The starting design was an 85-residue, three-helix minibinder directed against an ABM domain-containing protein.

Target sequence: MASNLEKNNSYYAVIFTSNLSNDTADYSTVADKMEELAKQQPGFLDIESARDHSGLGITISYWESLEAIENWKQNVLHKEAKKRGREQWYENFHLRICLVEKEFKFHRGTL

Starting design: NAASRSRARRIFESMRSFLVSQIRSYERDGGNPAILELFREMLARLERADAAGAFPEDGEATPAGRSAIANFARFFEFAFIPPDD

Co-folded model of the target and the binder:
Amino acid sequence: MASNLEKNNSYYAVIFTSNLSNDTADYSTVADKMEELAKQQPGFLDIESARDHSGLGITISYWESLEAIENWKQNVLHKEAKKRGREQWYENFHLRICLVEKEFKFHRGTL
Amino acid sequence: NAASRSRARRIFESMRSFLVSQIRSYERDGGNPAILELFREMLARLERADAAGAFPEDGEATPAGRSAIANFARFFEFAFIPPDD
């Protein structure tokens, strides 16, 4: 990935960090379905997620453009939806949209 | 009695209200059918948990209720929908 911000070489990371207010679920059919749908969205690059036993969760998705992110958002939620109550199932959450300027990859092989 | 609703009941009603609203909007206006089906599955799961006592009138959600909340909340993590402020 290029280190400059030219459109053809840039991509974005969307970082959702949260803490659930109670116990965590180990498996989520909702997460599986949402990941499946995101993988089909134009401009989607990749997604990764982890949640530990304390309730801390991090989901990071990678997109070609801000437009791709916005199109995905519009695809999954009607804009008149009420969002009341989210603070009742999360202790906190934080959403960041970041431009990725550099990356480095390592793979040990077939371990 | 709305004035005496438990925390568990308020959380359940909040999730149900969201899903019912989204389902009705998709049925009225159209949209991605896979998302509509997901909302229907999420609602059915919540209603089954409620029928099994996961959201009692007089207390906190049971472990099954907390699991249902966690599963429901994953929608927002993958949709990255900022909260309305």
């Amino acid at each position: 990935m290029a280190s400059n911000l030219e459109k053809n070489n840039s991509y974005y990371a969307v970082i959702f960090t949260s803490n659930l207010s109670n116990d965590t679920a180990d498996y989520s059919t909702v997460a599986d379905k949402m990941e499946e749908l995101a993988k089909q969205q134009p401009g989607f690059l990749d997604i990764e997620s982890a949640r530990d036993h304390s309730g801390l969760g991090i989901t990071i998705s990678y997109w070609e453009s801000l437009e791709a992110i916005e199109n995905w958002k519009q695809n999954v939620l009607h804009k008149e939806a009420k969002k009341r109550g989210r603070e009742q199932w999360y202790e906190n959450f934080h959403l960041r949209i970041c431009l990725v300027e550099k990356e480095f990859k390592f793979h040990r092989g077939t371990l | 009695n709305a004035a005496s609703r438990s925390r568990a009941r308020r959380i359940f009603e909040s999730m149900r209200s969201f899903l019912v609203s989204q389902i009705r909007s998709y049925e009225r206006d159209g949209g991605n059918p896979a998302i509509l089906e997901l909302f229907r599955e999420m609602l059915a799961r919540l209603e089954r948990a409620d029928a099994a006592g996961a959201f009692p009138e007089d207390g906190e959600a049971t472990p099954a209720g907390r699991s249902a909340i966690a599963n429901f909340a994953r929608f927002f993590e993958f949709a990255f929908i900022p909260p309305d402020d």

All structures and binding changes described here were computed, not measured experimentally.

Binder helix 1 lay along target Val76, Leu77 and His78 and reached Trp89, while helix 2 rested on the target helix bearing Val30, Met34 and Leu37. Helix 3 spanned these surfaces and led into a tail that touched the target's strands. Each variant was compared with the baseline, the best design up to that point, and substitutions were carried forward only where stated.

## Variant 1

Asn71Asp, Phe75Tyr and Glu77Leu were combined in helix 3. On the target, Asn71 had hydrogen-bonded to Ser28 and the Thr29 and Val30 backbone, Phe75 had contacted Met34, Val76 and Leu77, and Glu77 had paired with Arg51. The variant seemed, in prediction, to bind much less strongly than the baseline. No reliable pose emerged, leaving the cause unresolved.

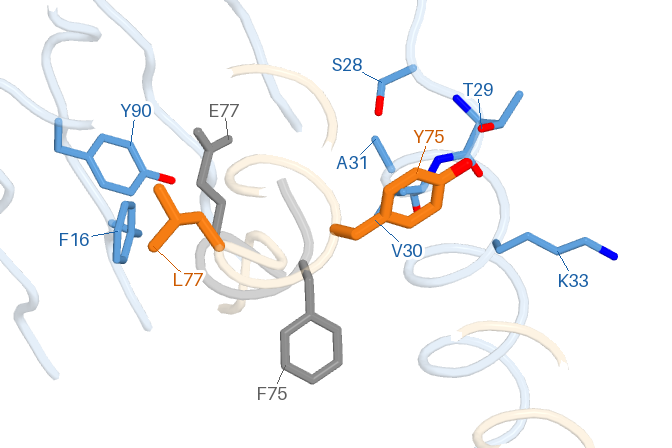
Glu77Leu and Phe75Tyr overlaid on the earlier pose (old side chains gray, new orange), with target Phe16, Val30 and Tyr90 among the blue residues. Throughout, dashed lines are the polar contacts of just the one model drawn; the discussion ignores those that don't recur across predictions.

## Variant 2

Tyr26Phe altered a helix 1 residue that had contacted target His78 and hydrogen-bonded to the Asn75 and Val76 backbone. Predicted binding went up, and this variant became the baseline. The phenylalanine lay against target Val76, Leu77 and His78, suggesting that nonpolar packing suited this patch better than a hydroxyl group.

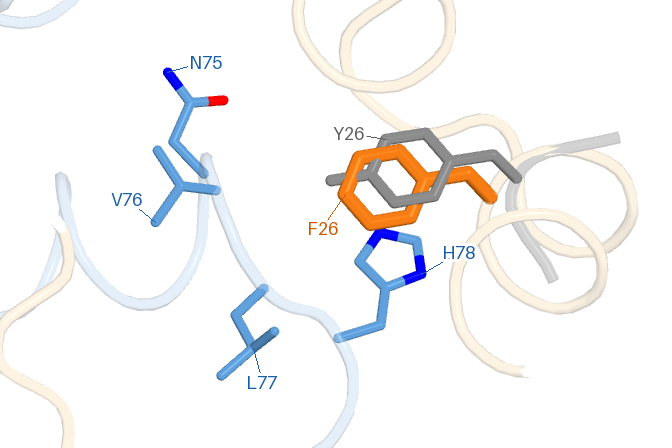
Tyr26Phe beside target Asn75, Val76, Leu77 and His78.

## Variant 3

Gln22Lys replaced a helix 1 glutamine that had touched target Leu77 and hydrogen-bonded to the His78 and Lys79 backbone. Modelled binding deteriorated versus the baseline. Lysine bonded to the target Leu77 backbone instead, and binder Ser25 lost its bond to target His78. An amide, able to both donate and accept hydrogen bonds, may fit this loop better.

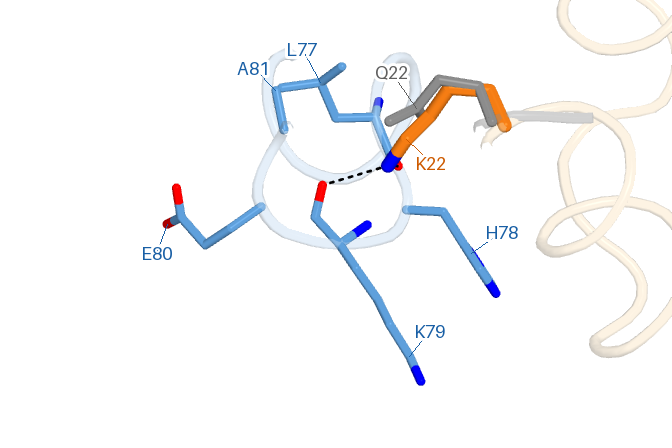
Gln22Lys beside target Leu77, His78 and Lys79.

## Variant 4

Phe75Val removed the helix 3 ring that had rested on target Met34, Val76 and Leu77. Against the baseline, the variant was predicted to bind more weakly. Valine contacted target Val30, Ala31 and Met34, apparently too short to bridge across to Val76 and Leu77.

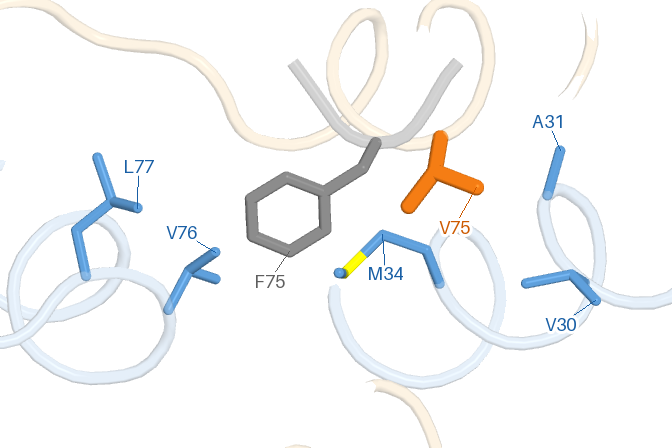
Phe75Val with target Val30, Met34, Val76 and Leu77.

## Variant 5

Glu60Pro changed a binder loop residue with no persistent target contact. The computed verdict was essentially unchanged binding, and the baseline was kept. Proline likewise made no lasting contact, consistent with a position outside the interface.

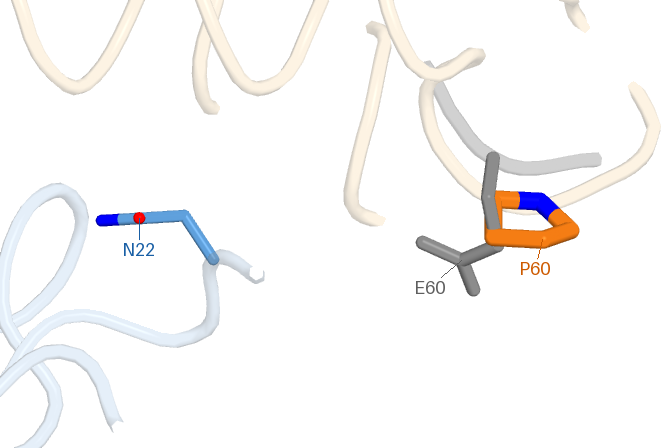
Glu60Pro with target Asn22.

## Variant 6

Arg74Thr replaced a helix 3 arginine lying against target Val30 and Ala31, near the like-charged Arg51. The variant appeared in the model to bind less strongly. Threonine kept both packing contacts and added target Ser28, but binder Ser14 and Phe18 lost contact with target Trp89. Such indirect losses may have outweighed any relief of repulsion.

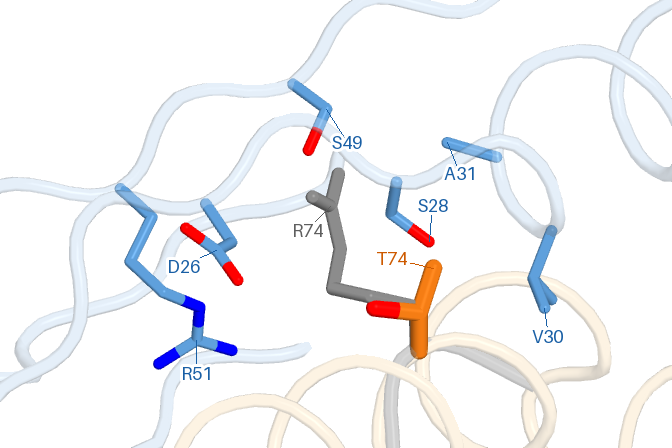
Arg74Thr with target Ser28, Val30, Ala31 and Arg51.

## Variant 7

Phe72Arg introduced a charge where helix 3 had met target Trp89. Predicted binding went down sharply. Arginine still touched the tryptophan, but the binder shifted, suggesting that the aromatic contact had helped to seat it.

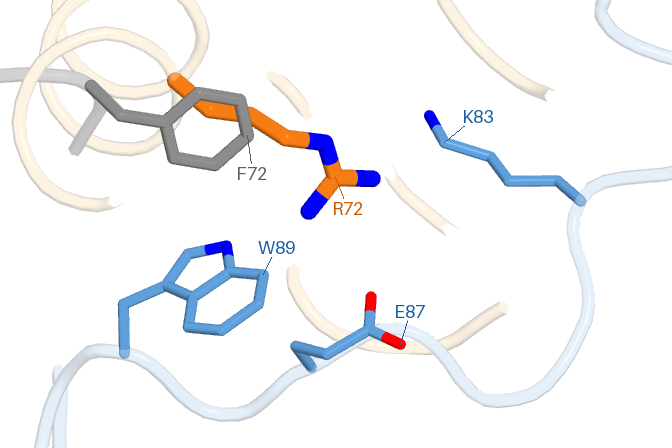
Phe72Arg with target Lys83, Glu87 and Trp89.

## Variant 8

Ile11Arg and Met15Gln in helix 1 accompanied Pro82Ala in the tail. Ile11 had grazed target Gln88 and Trp89, Met15 had rested on Trp89, and Pro82 on target Leu95. Modelled binding deteriorated. Arginine hydrogen-bonded to the target Gln88 and Trp89 backbone, glutamine only brushed Trp89, and alanine met target Lys73. Reduced nonpolar cover of the tryptophan was a plausible cause, although no substitution was isolated.

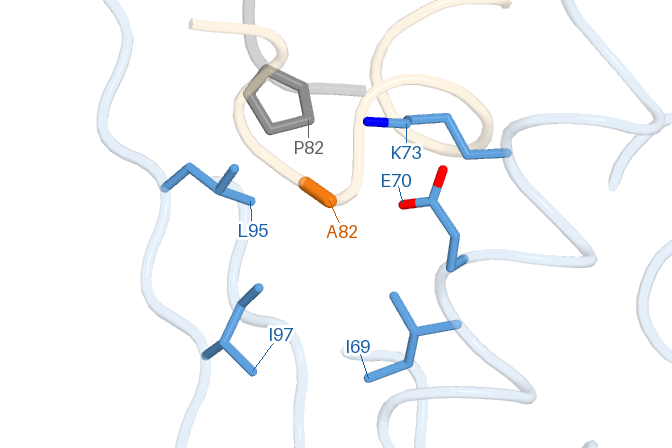
Pro82Ala with target Lys73 and Leu95, the old binder overlaid on the new pose.

## Variant 9

Phe78Ile in helix 3 was combined with Phe80Gly and Pro82Ala in the tail. Phe78 had contacted target Ala31, Met34, Glu35, Ile47 and Thr59; Phe80, target Val14, Trp63 and Trp72; and Pro82, target Leu95. Relative to the baseline, the variant was predicted to bind more tightly, and all three substitutions were carried forward.

Isoleucine retained the packing partners except Thr59, glycine made only glancing contacts, and alanine met target Phe93. Binder Arg7 gained a salt bridge to target Glu91. Smaller side chains may have let this end settle better, but their contributions could not be separated.

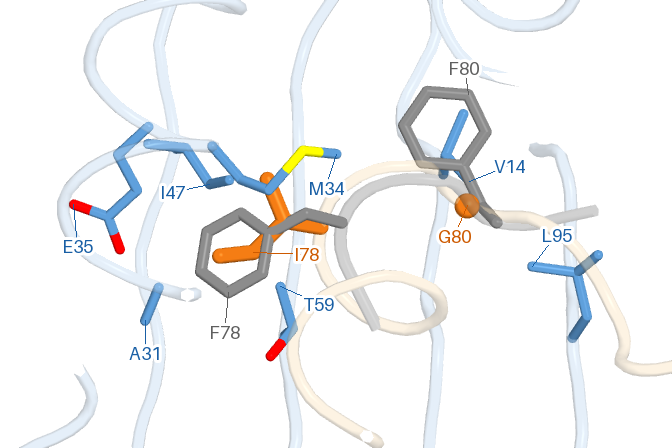
Phe78Ile and Phe80Gly with target Val14, Met34, Ile47 and Leu95.

## Variant 10

Ser17Asp in helix 1 accompanied Phe72Met and Ala79Leu in helix 3. The original residues had touched target Lys83, Trp89 and, through a backbone hydrogen bond, Trp72, respectively. The computed verdict was reduced binding. Aspartate made no stable contact, methionine stayed on target Trp89, and leucine added packing against target Trp72, Val76 and Leu77. Losing the aromatic ring or the serine contact may have offset that addition.

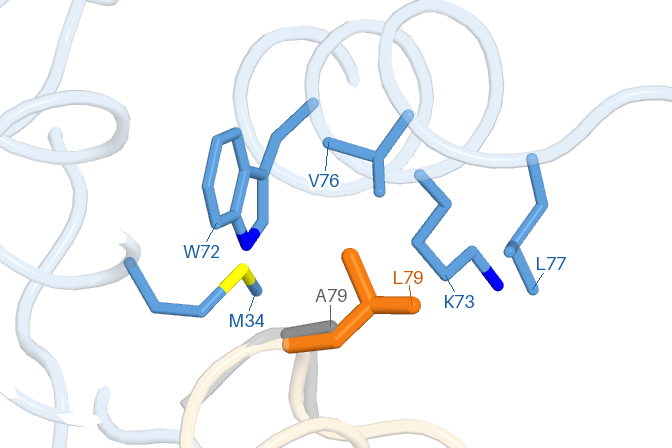
Ala79Leu with target Trp72, Val76 and Leu77.

## Variant 11

Met42Asn in helix 2 joined Phe72Val and Ala73Tyr in helix 3, at positions contacting target Val30, Trp89 and Tyr90, respectively. The modelled variant seemed to bind much less strongly. Asparagine scarcely reached target Val30, valine remained on Trp89, and tyrosine engaged target Leu20 and Trp89 instead of Tyr90. Binder Asn71 also lost its bonds to the target backbone, so loosening around Val30 probably contributed.

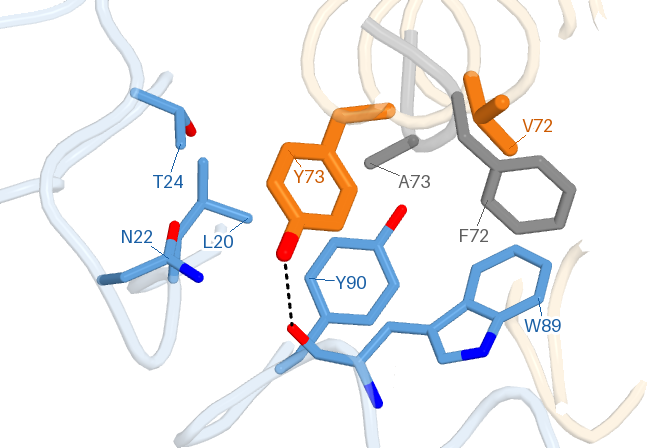
Ala73Tyr and Phe72Val with target Leu20, Trp89 and Tyr90.

## Variant 12

Ile35Trp enlarged a helix 2 residue lying against target Leu37 and Val76. Predicted binding fell steeply. Tryptophan additionally reached target Met34, Trp72 and Asn75, while binder Ser25 and Asn32 lost hydrogen bonds to target His78 and Asn75. The bulky ring may have gained its contacts by displacing its neighbours.

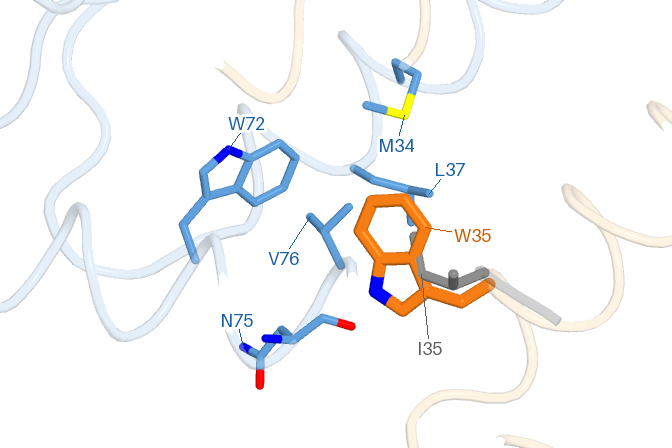
Ile35Trp with target Met34, Leu37, Trp72 and Val76.

## Variant 13

Phe26His, Asn71Leu and Phe75Leu were combined. Both binder phenylalanines had contacted target Val76 and Leu77, and the asparagine had bonded to target Ser28, Thr29 and Val30. Modelled binding deteriorated greatly. Histidine touched target His78 and bonded to the Val76 backbone, binder Leu71 made only packing contacts, and Leu75 retained only target Met34. Lost hydrogen bonds and thinner hydrophobic packing probably both mattered.

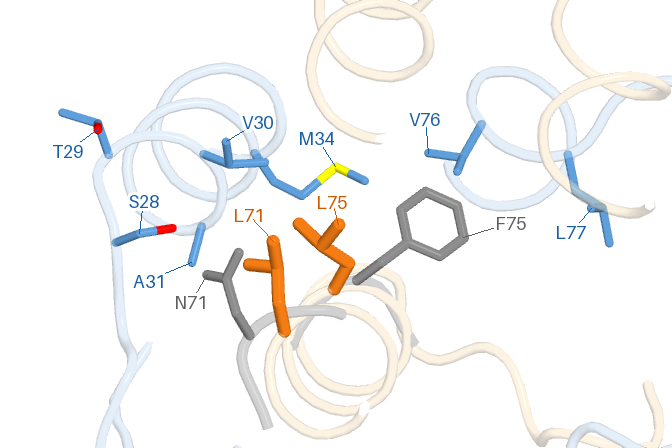
Asn71Leu and Phe75Leu with target Ser28, Val30, Met34 and Leu77.

## Variant 14

Gln22Leu replaced the helix 1 glutamine that touched target Leu77 and bonded to the His78 backbone. Compared with the baseline, the variant was expected to bind far more weakly. Leucine rested on target Leu77 and Ala81 without that bond. As with lysine, the result suggested a specific role for the amide.

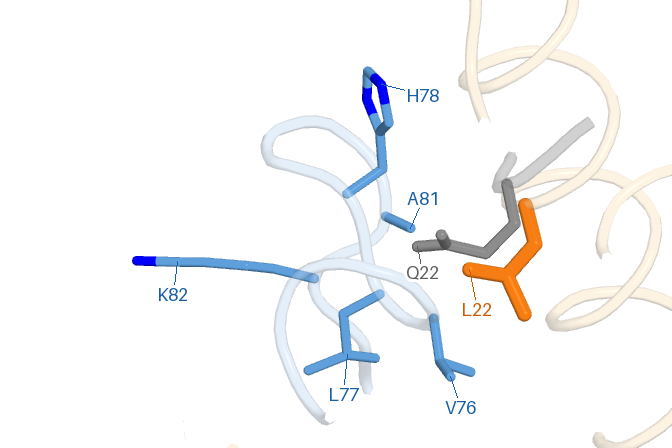
Gln22Leu with target Leu77, His78 and Ala81.

## Variant 15

Phe18Trp enlarged a helix 1 ring that contacted target Leu77. The predicted verdict was reduced binding. Tryptophan kept that contact and added target Arg86 and Trp89, but binder Phe75 lost hold of Leu77, possibly through crowding.

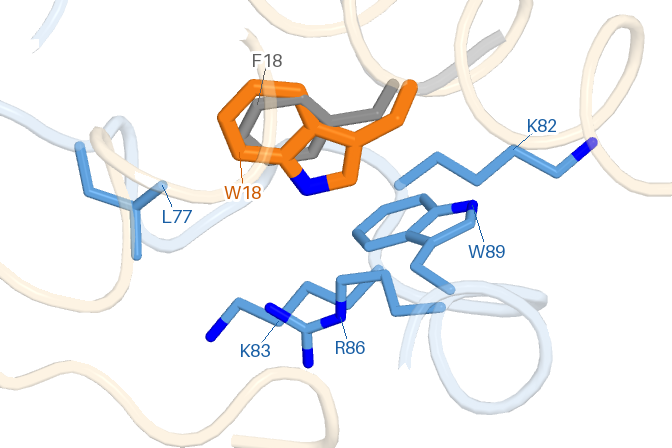
Phe18Trp with target Leu77, Arg86 and Trp89.

## Variant 16

Ile69Tyr changed a helix 3 residue resting on target Trp89. The variant appeared, by computation, to bind less strongly. Tyrosine kept the contact, but binder Arg7 lost its salt bridge and Asn71 its bonds to the target backbone. The larger ring may have nudged the helices out of register.

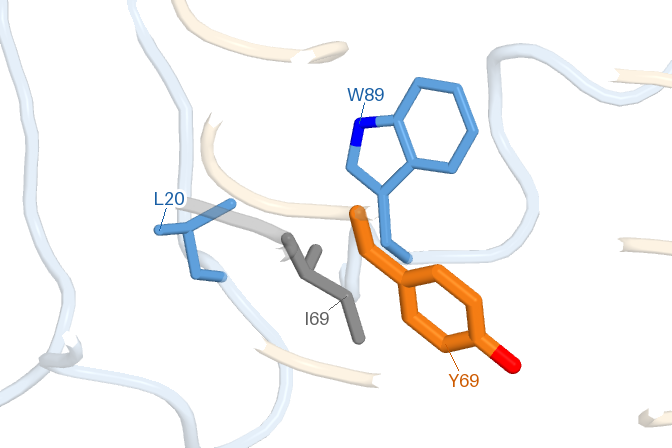
Ile69Tyr with target Leu20 and Trp89.

## Variant 17

Phe75Leu, Ile78Arg and Ala82Phe altered helix 3 and the tail. Phe75 had bridged target Met34, Val76 and Leu77, Ile78 had contacted target Ala31, Met34, Glu35 and Ile47, and Ala82 had met target Phe93. Predicted binding dropped markedly. The pose shifted, with leucine touching target Val30 and Met34 and phenylalanine merely brushing target Lys73 and Leu77. Arginine formed salt bridges with target Asp32 and Glu35, which apparently could not replace the lost packing and binder Asn71 hydrogen bonds.

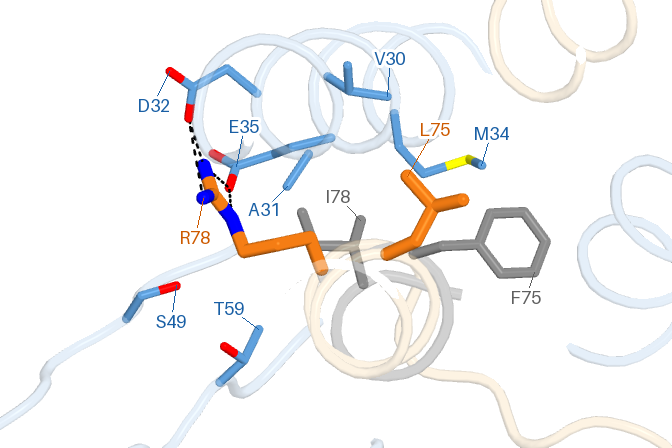
Ile78Arg and Phe75Leu with target Asp32, Met34 and Glu35.

## Final design and target preferences

The best design was variant 9, carrying Tyr26Phe, Phe78Ile, Phe80Gly and Pro82Ala. It was predicted to bind much more strongly than the starting design.

Final sequence: NAASRSRARRIFESMRSFLVSQIRSFERDGGNPAILELFREMLARLERADAAGAFPEDGEATPAGRSAIANFARFFEIAGIAPDD

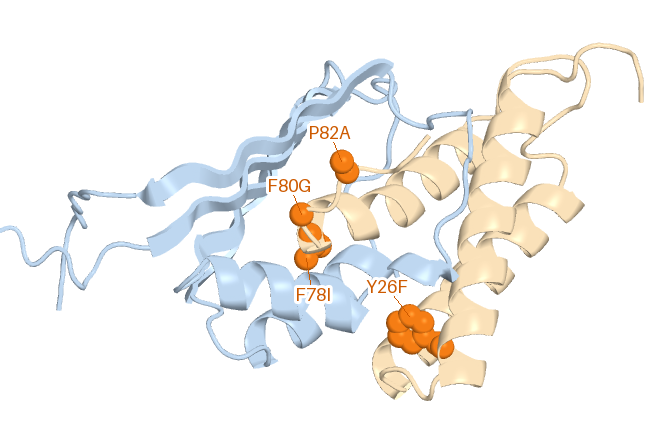
The final complex, with the target pale blue, the binder pale orange and substituted side chains as orange spheres.

The predictions favored closely fitted nonpolar side chains: binder Phe18, Phe26, Ile35 and Phe75 around target Val76 and Leu77, and binder Ile69, Phe72 and probably Met15 against target Trp89. Binder Ile78 against target Met34 and Ile47, with small residues at tail positions 80 and 82, was favored as a set. Among polar binder residues, they favored Gln22 at the target His78 backbone, arginine over threonine at position 74 and, on less direct evidence, Asn71 bonding to target Ser28 through Val30.

They disfavored larger aromatics at binder positions 18, 35 and 69, a shorter side chain at 75, and arginine at 72. Added contacts generally did not improve predicted binding when they came at the expense of these established packing interactions and hydrogen bonds.